# A minibinder against an NAD(P)H-dependent oxidoreductase from Virgibacillus

Target sequence: MKIAVIHGSSRQNGNAEYLAYHAVPKEKATHIHLQDYHIQQIIDERHEVKGFKNVHDDHKELIDLMLRHEIIVFSTPIYWYSLSGPMKTFIDRWSQIMRDPNYAHFRGELKKKKAYLIAVGGDNPTIKGLPLVQQFNYICQFFGMEFAGYVLGQASKPGDIKNNKRALDEAAVLVTEINL

Starting binder, 75 residues: MVRKIAFLLKTRYEQHPPNGASPYIERALEVLRRGGPDAVPEATALVRRAAENVGDNDLRRQQLRRIARLLAREL

The predicted pose of the binder on its target:
Amino acid sequence: MKIAVIHGSSRQNGNAEYLAYHAVPKEKATHIHLQDYHIQQIIDERHEVKGFKNVHDDHKELIDLMLRHEIIVFSTPIYWYSLSGPMKTFIDRWSQIMRDPNYAHFRGELKKKKAYLIAVGGDNPTIKGLPLVQQFNYICQFFGMEFAGYVLGQASKPGDIKNNKRALDEAAVLVTEINL
Amino acid sequence: MVRKIAFLLKTRYEQHPPNGASPYIERALEVLRRGGPDAVPEATALVRRAAENVGDNDLRRQQLRRIARLLAREL
Repeated sequence: MKIAVIHGSSRQNGNAEYLAYHAVPKEKATHIHLQDYHIQQIIDERHEVKGFKNVHDDHKELIDLMLRHEIIVFSTPIYWYSLSGPMKTFIDRWSQIMRDPNYAHFRGELKKKKAYLIAVGGDNPTIKGLPLVQQFNYICQFFGMEFAGYVLGQASKPGDIKNNKRALDEAAVLVTEINL
Repeated sequence: MVRKIAFLLKTRYEQHPPNGASPYIERALEVLRRGGPDAVPEATALVRRAAENVGDNDLRRQQLRRIARLLAREL
């Protein structure tokens, strides 16, 4: 099975990225670092006479890459108890993709996929990250993606996640398809 | 691998207030701590029972069923 890891970190070598590499060996997945791409925030034109205007950015390229994988791991720092800005921007644009005539297959392909969430924050994320997990669950439910599992990791300073044995152990059993 | 699955189960137990699933999860954790040849099969059955008793919470039920499957693969 093909695995993609979508990284929503706004900085390199962050705790969420490290935890994702612990869950999925780097060489066993395609890695998409959203910060390396230009993705324009959504302008909600769904009710305009002509619908959504074309946007010249990297979003469709990343959608096409994501759709070629059966397993999608979303890796994000927890910012204000939610997805990072880059991750939220990426997903917000799904409202446009699902209405694009060239992407009639988008929902049907997502329906075949399993999604995992890896989220890391400094403020008791085991408890305070649960709203993010439920928000993500609703996103998966809307598109028919199987929300197969999650890890909420506690880490504050760069590198702290390496010392979080509970998070590392949970990550190690998260993505079961690695061994298939 | 069983030890890591037990830590996952403990995390899921701690994330939520006590409910009808709690006695089954508590027993599963004890069975896994004790060990022995029947630990994994017994814990698997207990986690399945816990999933049946979470009430109206699809996410928690889904995650408990996943843990049961992980344990079952360790037989």

The site on the oxidoreductase comprised two helical stretches, Thr126 to Gln141 and Lys165 to Thr176, a strand bearing Tyr150 and Leu152, and loop residues including Glu146 to Gly149. The starting binder met it mainly through helices 1 and 4. Each round changed the running best, initially the starting binder, and was compared with it. All structures and outcomes here were computed rather than measured, and real binding may differ.

## Helix 4 and the far end of helix 1

Round 1 changed arginine 66 to lysine, under which predicted binding was worse. In helix 4, Arg66 had hydrogen-bonded to the target backbone at Ala148, Val173 and Leu174 and rested against Gly149 and Leu174. Lysine keeps the charge, but its compact amine probably could not bridge those sites as a broad guanidinium group did. The variant had no reliable placement and was discarded.

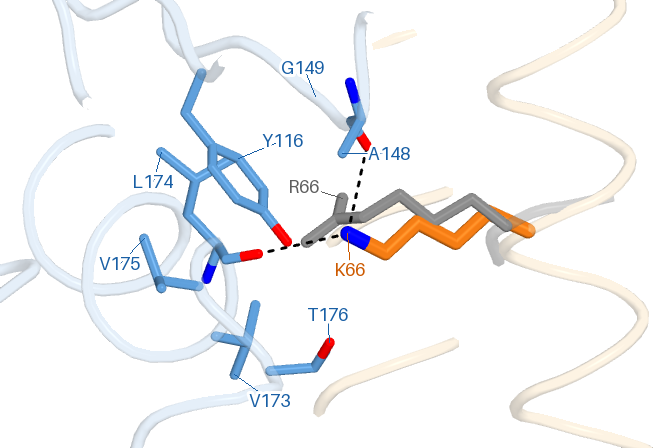
Arginine 66 to lysine near the target's Ala148, Val173 and Leu174, with the old side chain gray, the new one orange and target residues blue. Here and below, any dashes link polar atoms that lie close in one sampled model; only those that persist from model to model count as bonds in the text.

Round 2 changed glutamine 15 to arginine, and binding was expected to decrease relative to the running best. In helix 1, Gln15 had lain against the target's Thr126 and Leu130, hydrogen-bonding to the Thr126 backbone and to Tyr150. The variant's contacts were uncertain, but a longer, charged side chain may have suited this uncharged spot less than an amide that both donates and accepts hydrogen bonds.

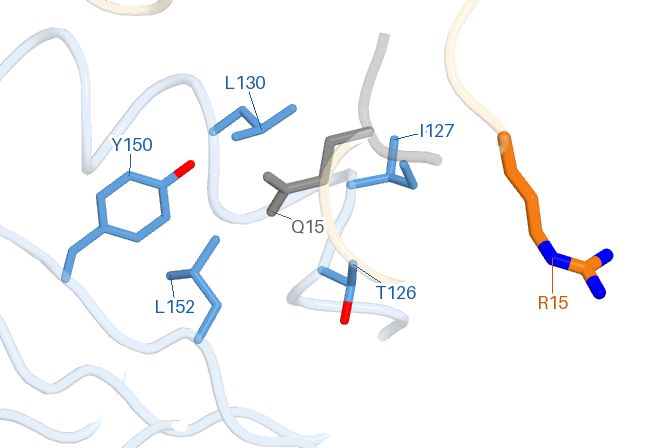
Glutamine 15 to arginine, laid onto the earlier pose, near the target's Thr126, Leu130 and Tyr150.

Round 3 paired methionine 1 to glutamate with arginine 66 to histidine, and should the binder carry both, its affinity was predicted to fall. The N-terminal Met1 had touched the target's Val173, a poor partner for a carboxylate, and histidine is too short to span Arg66's backbone partners. No dependable complex emerged, and either change could have been responsible.

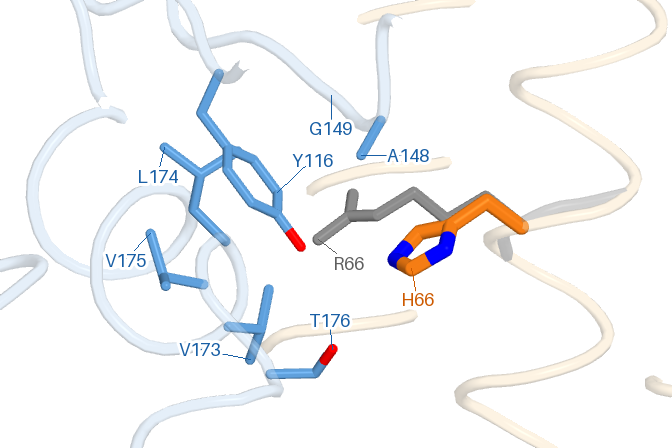
Arginine 66 to histidine, laid onto the earlier pose, near the target's Ala148, Val173 and Leu174.

Round 4 combined leucine 59 to serine with arginine 73 to aspartate, and the computed result was weaker binding. In helix 4, Leu59 had covered the target's Gln134, Asn137 and Phe147, whereas Arg73 only grazed Thr176. Serine offers much less nonpolar surface, which was a plausible cost, but the changes were not separated and the variant's position was unresolved.

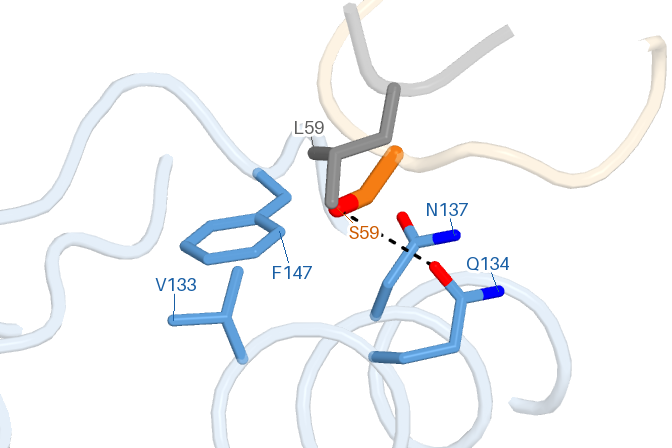
Leucine 59 to serine near the target's Val133, Gln134, Asn137 and Phe147.

Round 5 combined glycine 20 to proline with arginine 66 to serine, and in this variant predicted recognition of the target was better. Loop position 20 made no lasting target contact with either residue, though proline may have stiffened the loop. Ser66 traded the arginine's backbone bonds for a hydrogen bond to the target's Glu177.

Elsewhere, the binder's Gln62 gained a hydrogen bond to the target's Phe147 backbone, and Arg73 settled against the target's Leu180. The binder's Arg12 lost its salt bridge to Glu170, while Met1 and Leu59 lost their packing against Val173 and Gln134, respectively. A small residue at 66 may have let helix 4 reseat, but neither change could be credited alone. Both were carried forward.

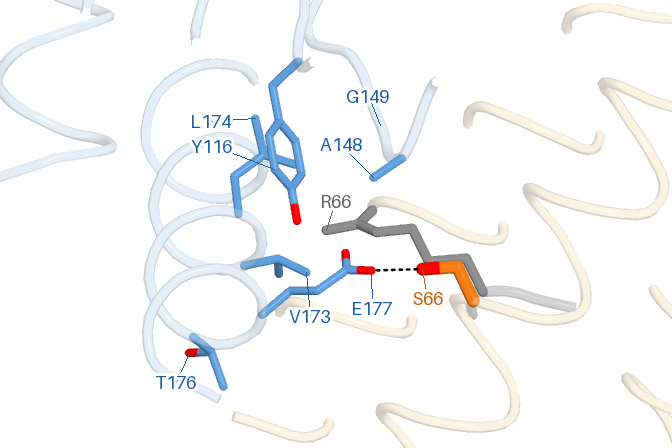
Arginine 66 to serine near the target's Ala148, Val173, Leu174 and Glu177.

## Helix 1 and the chain ends

Round 6 introduced methionine 1 to valine and arginine 12 to phenylalanine, under which modelled binding was much worse. Met1 had only skimmed the target's Ala172, Val173 and Thr176, but Arg12 had lain against the target's Tyr150 and hydrogen-bonded to its backbone. A phenyl ring cannot make that bond, which made position 12 the likelier cause, although the pairing and an unreliable pose left this open.

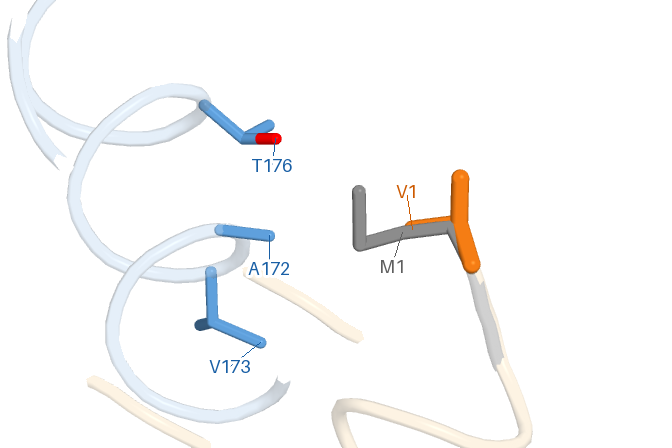
Methionine 1 to valine, laid onto the earlier pose, near the target's Ala172, Val173 and Thr176.

Round 7 changed glutamate 14 to leucine, and binding was expected to drop far below that of the running best. Glu14, in helix 1, had formed a salt bridge with the target's Arg166. Leucine cannot pair with a positive charge, and the binder no longer docked convincingly, suggesting that this bridge was an important anchor.

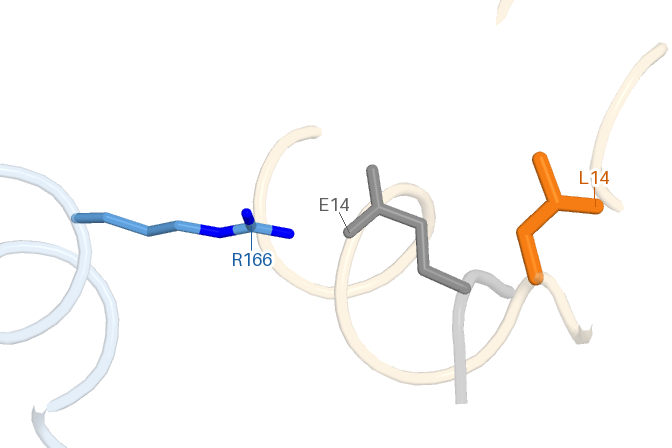
Glutamate 14 to leucine, laid onto the earlier pose, beside the target's Arg166.

Round 8 changed arginine 73 to tyrosine, a substitution predicted to make affinity fall steeply. Near the end of helix 4, Arg73 had rested on the target's Leu180. A rigid ring may have fitted less easily than a flexible chain, but no trustworthy pose was obtained, and this modest contact did not explain so large a loss.

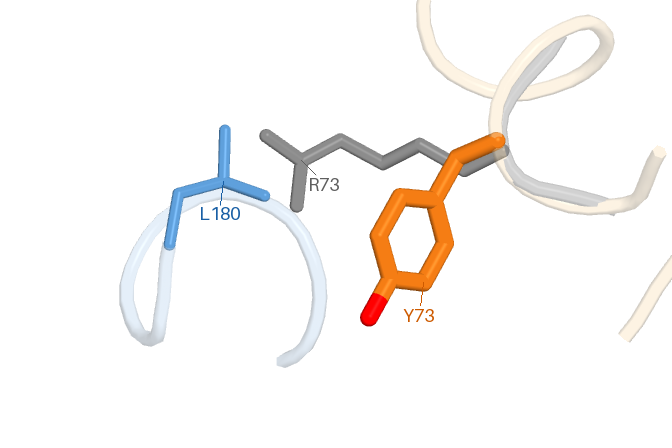
Arginine 73 to tyrosine, laid onto the earlier pose, beside the target's Leu180.

Round 9 changed lysine 4 to glutamine, for which much weaker binding was computed. Early in helix 1, Lys4 had lain against the target's Asp169. The variant's placement was unclear, but glutamine is shorter and neutral and presumably gave up a favorable attraction to this acidic part of the target.

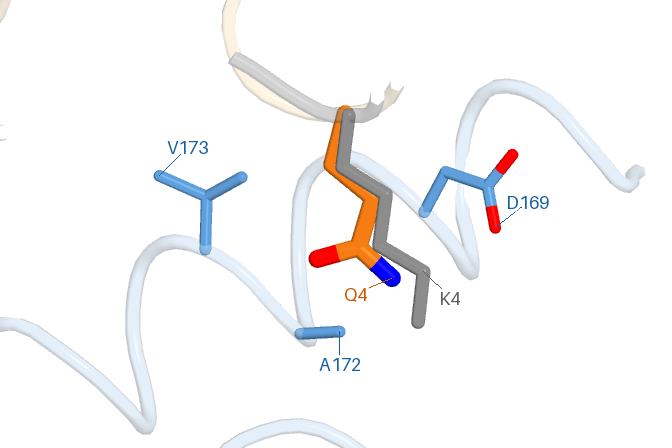
Lysine 4 to glutamine, laid onto the earlier pose, near the target's Asp169, Ala172 and Val173.

## The middle of helix 1 and flanking contacts

Round 10 changed threonine 11 to asparagine, and predicted recognition of the target was poorer. Thr11 had hydrogen-bonded to the target's Arg166 and Glu170 while packing against the latter. Asparagine is also polar, but its different reach and shape probably did not reproduce that arrangement. Its own contacts could not be established.

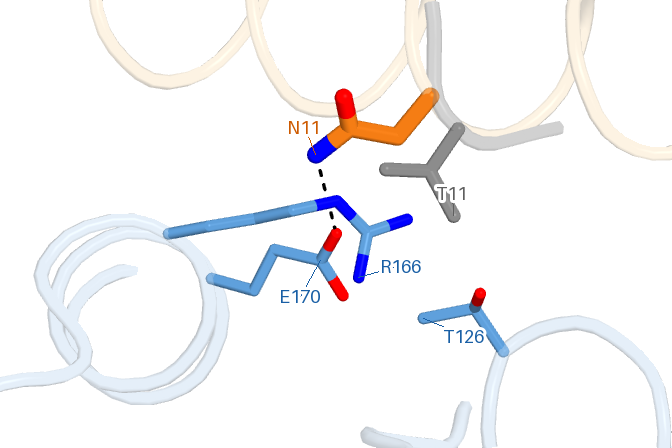
Threonine 11 to asparagine near the target's Thr126, Arg166 and Glu170.

Round 11 paired lysine 4 to glutamate with leucine 59 to alanine, under which predicted binding was far worse. The first change put a negative charge where Lys4 had met the target's Asp169, and the second removed most of the side chain that had covered the target's Asn137 and Phe147. The variant lacked a credible pose. Both changes echoed earlier losses, but their shares could not be told apart.

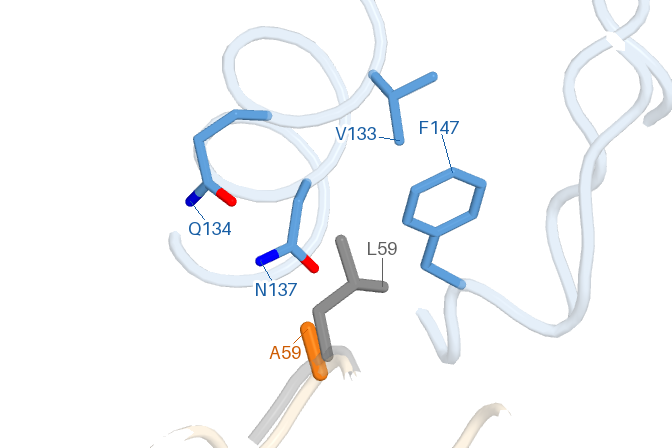
Leucine 59 to alanine, laid onto the earlier pose, near the target's Val133, Gln134, Asn137 and Phe147.

Round 12 combined isoleucine 5 to glutamine with arginine 73 to lysine, and binding was expected to decrease sharply relative to the running best. Ile5, in helix 1, had brushed the target's Val173, and Arg73 had packed against the target's Leu180. Glutamine made the first position polar, while lysine preserved the second's charge. With the new arrangement unresolved, these light contacts did not account for the size of the effect.

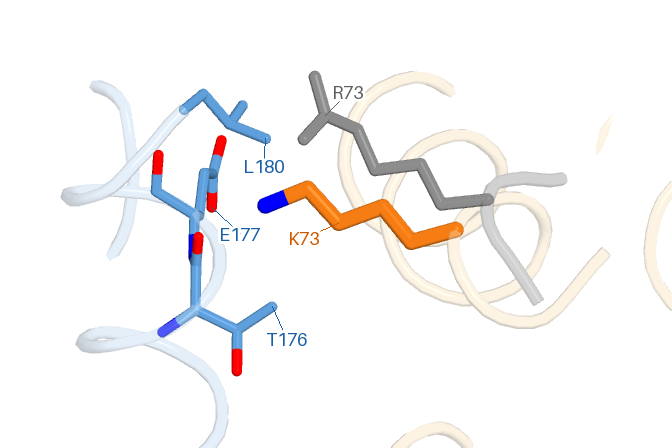
Arginine 73 to lysine, laid onto the earlier pose, near the target's Thr176, Glu177 and Leu180.

Round 13 changed arginine 12 to glutamate, and should the binder carry it, affinity was predicted to fall a long way. Glutamate, like the phenylalanine tried earlier, has no side-chain donor to replace Arg12's bond to the target's Tyr150 backbone. It may also have been repelled by the target's nearby Glu170. Although no reliable complex was found, this single change showed that position 12 mattered by itself.

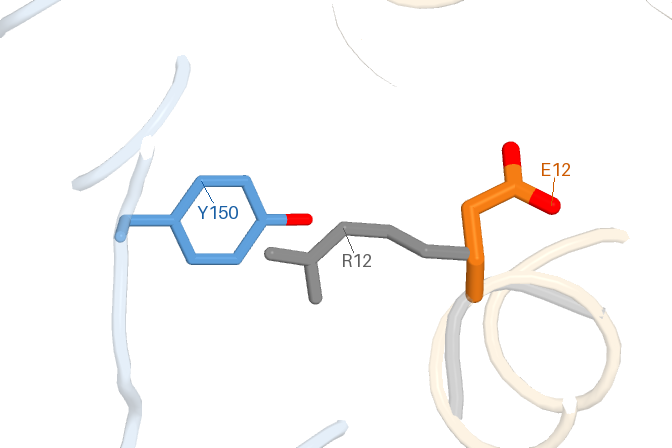
Arginine 12 to glutamate, laid onto the earlier pose, beside the target's Tyr150.

Round 14 paired glutamine 15 to glutamate with glutamine 62 to histidine, and the computed outcome was much weaker binding. Gln15 had hydrogen-bonded to the target's Tyr150 and the Thr126 backbone, and Gln62, in helix 4, to the target's Phe147 backbone. Glutamate swaps the amide's donor for a charge, and histidine alters reach and geometry. Either could have disrupted a backbone bond, but the pose was too uncertain to tell.

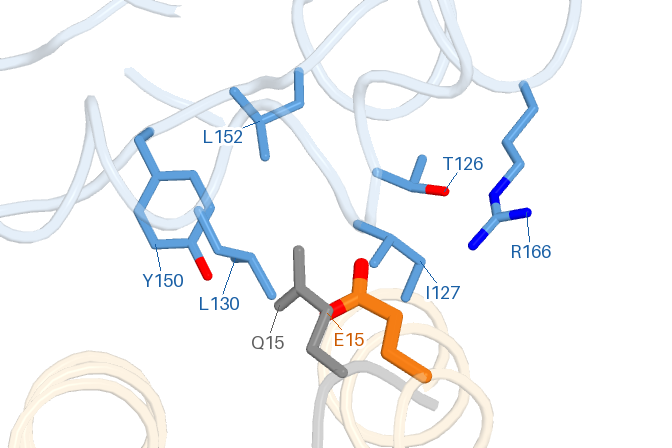
Glutamine 15 to glutamate near the target's Thr126, Leu130 and Tyr150.

Round 15 changed threonine 11 to isoleucine, and in this variant modelled recognition was poorer. Isoleucine keeps threonine's branching but lacks the hydroxyl that had engaged the target's Arg166 and Glu170, and it gave no well-defined complex. Together with the asparagine result, this suggested that the position needed a compact hydroxyl, with neither shape nor polarity sufficient alone.

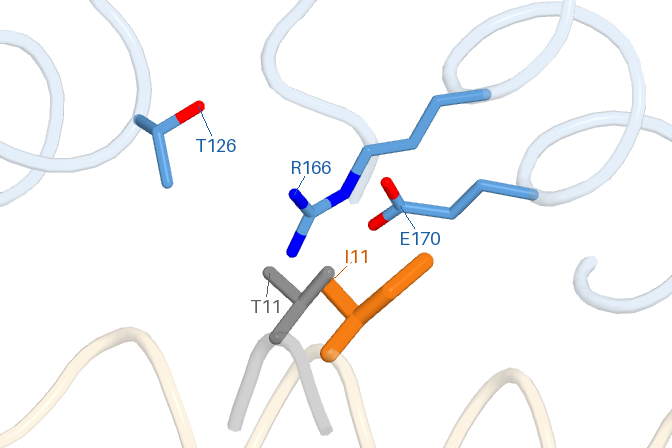
Threonine 11 to isoleucine near the target's Thr126, Arg166 and Glu170.

## The edges of helices 1 and 4

Round 16 changed phenylalanine 7 to glutamine, under which predicted binding was much better. In helix 1, Phe7 had made only glancing contact with the target's Arg166, Asp169 and Glu170, whereas Gln7 packed against Arg166. A flexible polar side chain probably suited this charged patch better than a nonpolar ring. The binder's Met1 also regained the target's Val173 and Leu59 spread onto the target's Val133 and Gln134, although Arg73 left Leu180. Gln7 joined Pro20 and Ser66 in the running best.

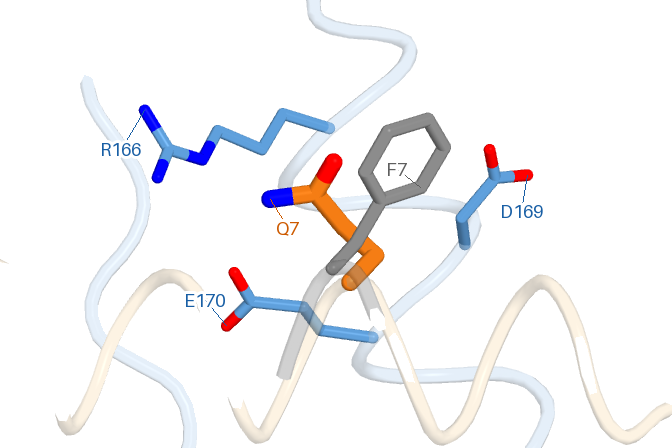
Phenylalanine 7 to glutamine near the target's Arg166, Asp169 and Glu170.

Round 17 combined isoleucine 5 to tryptophan with glutamate 14 to arginine, and binding was expected to be far weaker than for the running best. Ile5 now packed against the target's Val173, where tryptophan may have been too bulky. Arg14 replaced the salt bridge to the target's Arg166 with a like charge. That reading agreed with round 7, but the changes were not isolated and the binder found no convincing position.

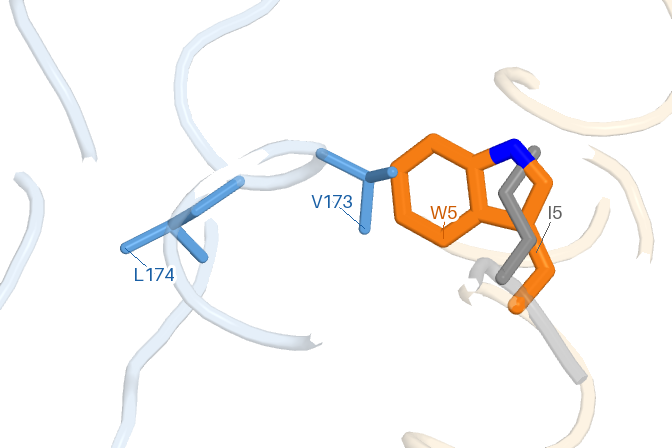
Isoleucine 5 to tryptophan, laid onto the earlier pose, near the target's Val173 and Leu174.

Round 18 paired arginine 60 to glutamate with glutamate 74 to leucine, and with both, affinity was predicted to rise. Neither helix 4 position made sustained contact with the target before or after, so direct contacts did not explain the gain. An effect on the helix's stability or seating was possible. The binder's Met1 gained packing against the target's Asn179, Gln15 against Tyr150, and Gln62 a hydrogen bond to Asn137, while Arg73 lost one to Thr176. Both changes were kept.

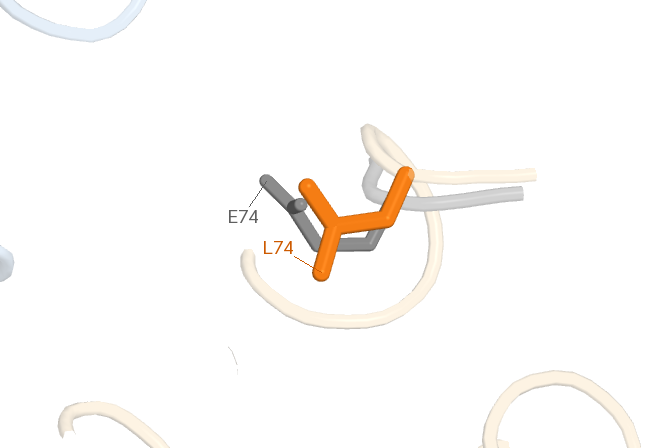
Glutamate 74 to leucine, with no target residue close enough to be drawn.

## What the target wants from a binder

The best design carried Gln7, Pro20, Ser66, Glu60 and Leu74. It was predicted to bind far better than the starting binder, with a confidently modelled interface.

Its sequence: MVRKIAQLLKTRYEQHPPNPASPYIERALEVLRRGGPDAVPEATALVRRAAENVGDNDLERQQLRSIARLLARLL

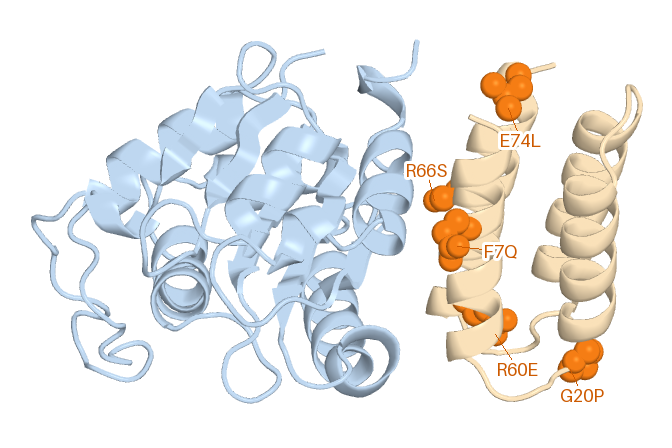
The whole final complex, with the target pale blue, the binder pale orange and side chains that differ from the start as orange spheres.

On helix 1, the predictions favored matching the target's charged surface: lysine at 4 beside Asp169, a flexible polar residue at 7 against Arg166 and Glu170, threonine at 11 bonding to both, and an acid at 14 opposite Arg166. They also favored arginine at 12 for the target's Tyr150 backbone and a neutral amide at 15 between its Thr126 and Tyr150. The binder's Met1 and Ile5 supplied nonpolar cover for the target's Val173, though neither was varied alone.

On helix 4, the favored design placed leucine at 59 over the target's Val133, Gln134, Asn137 and Phe147, glutamines at 62 and 63 on the Phe147 backbone, and arginine at 73 against Thr176 and Leu180. Serine served at 66, tested only alongside Pro20, and ultimately bonded to the target's Ala148 backbone. Untested salt bridges joined the binder's Arg3 and Arg69 to the target's Asp169 and Glu146, respectively.

The predictions argued against removing or reversing the charges at binder positions 4, 12 and 14, charging position 15, replacing the hydroxyl at 11, or putting phenylalanine at 7, lysine at 66 or tyrosine at 73. Shrinking Leu59 also looked unfavorable, on the weaker evidence of paired changes.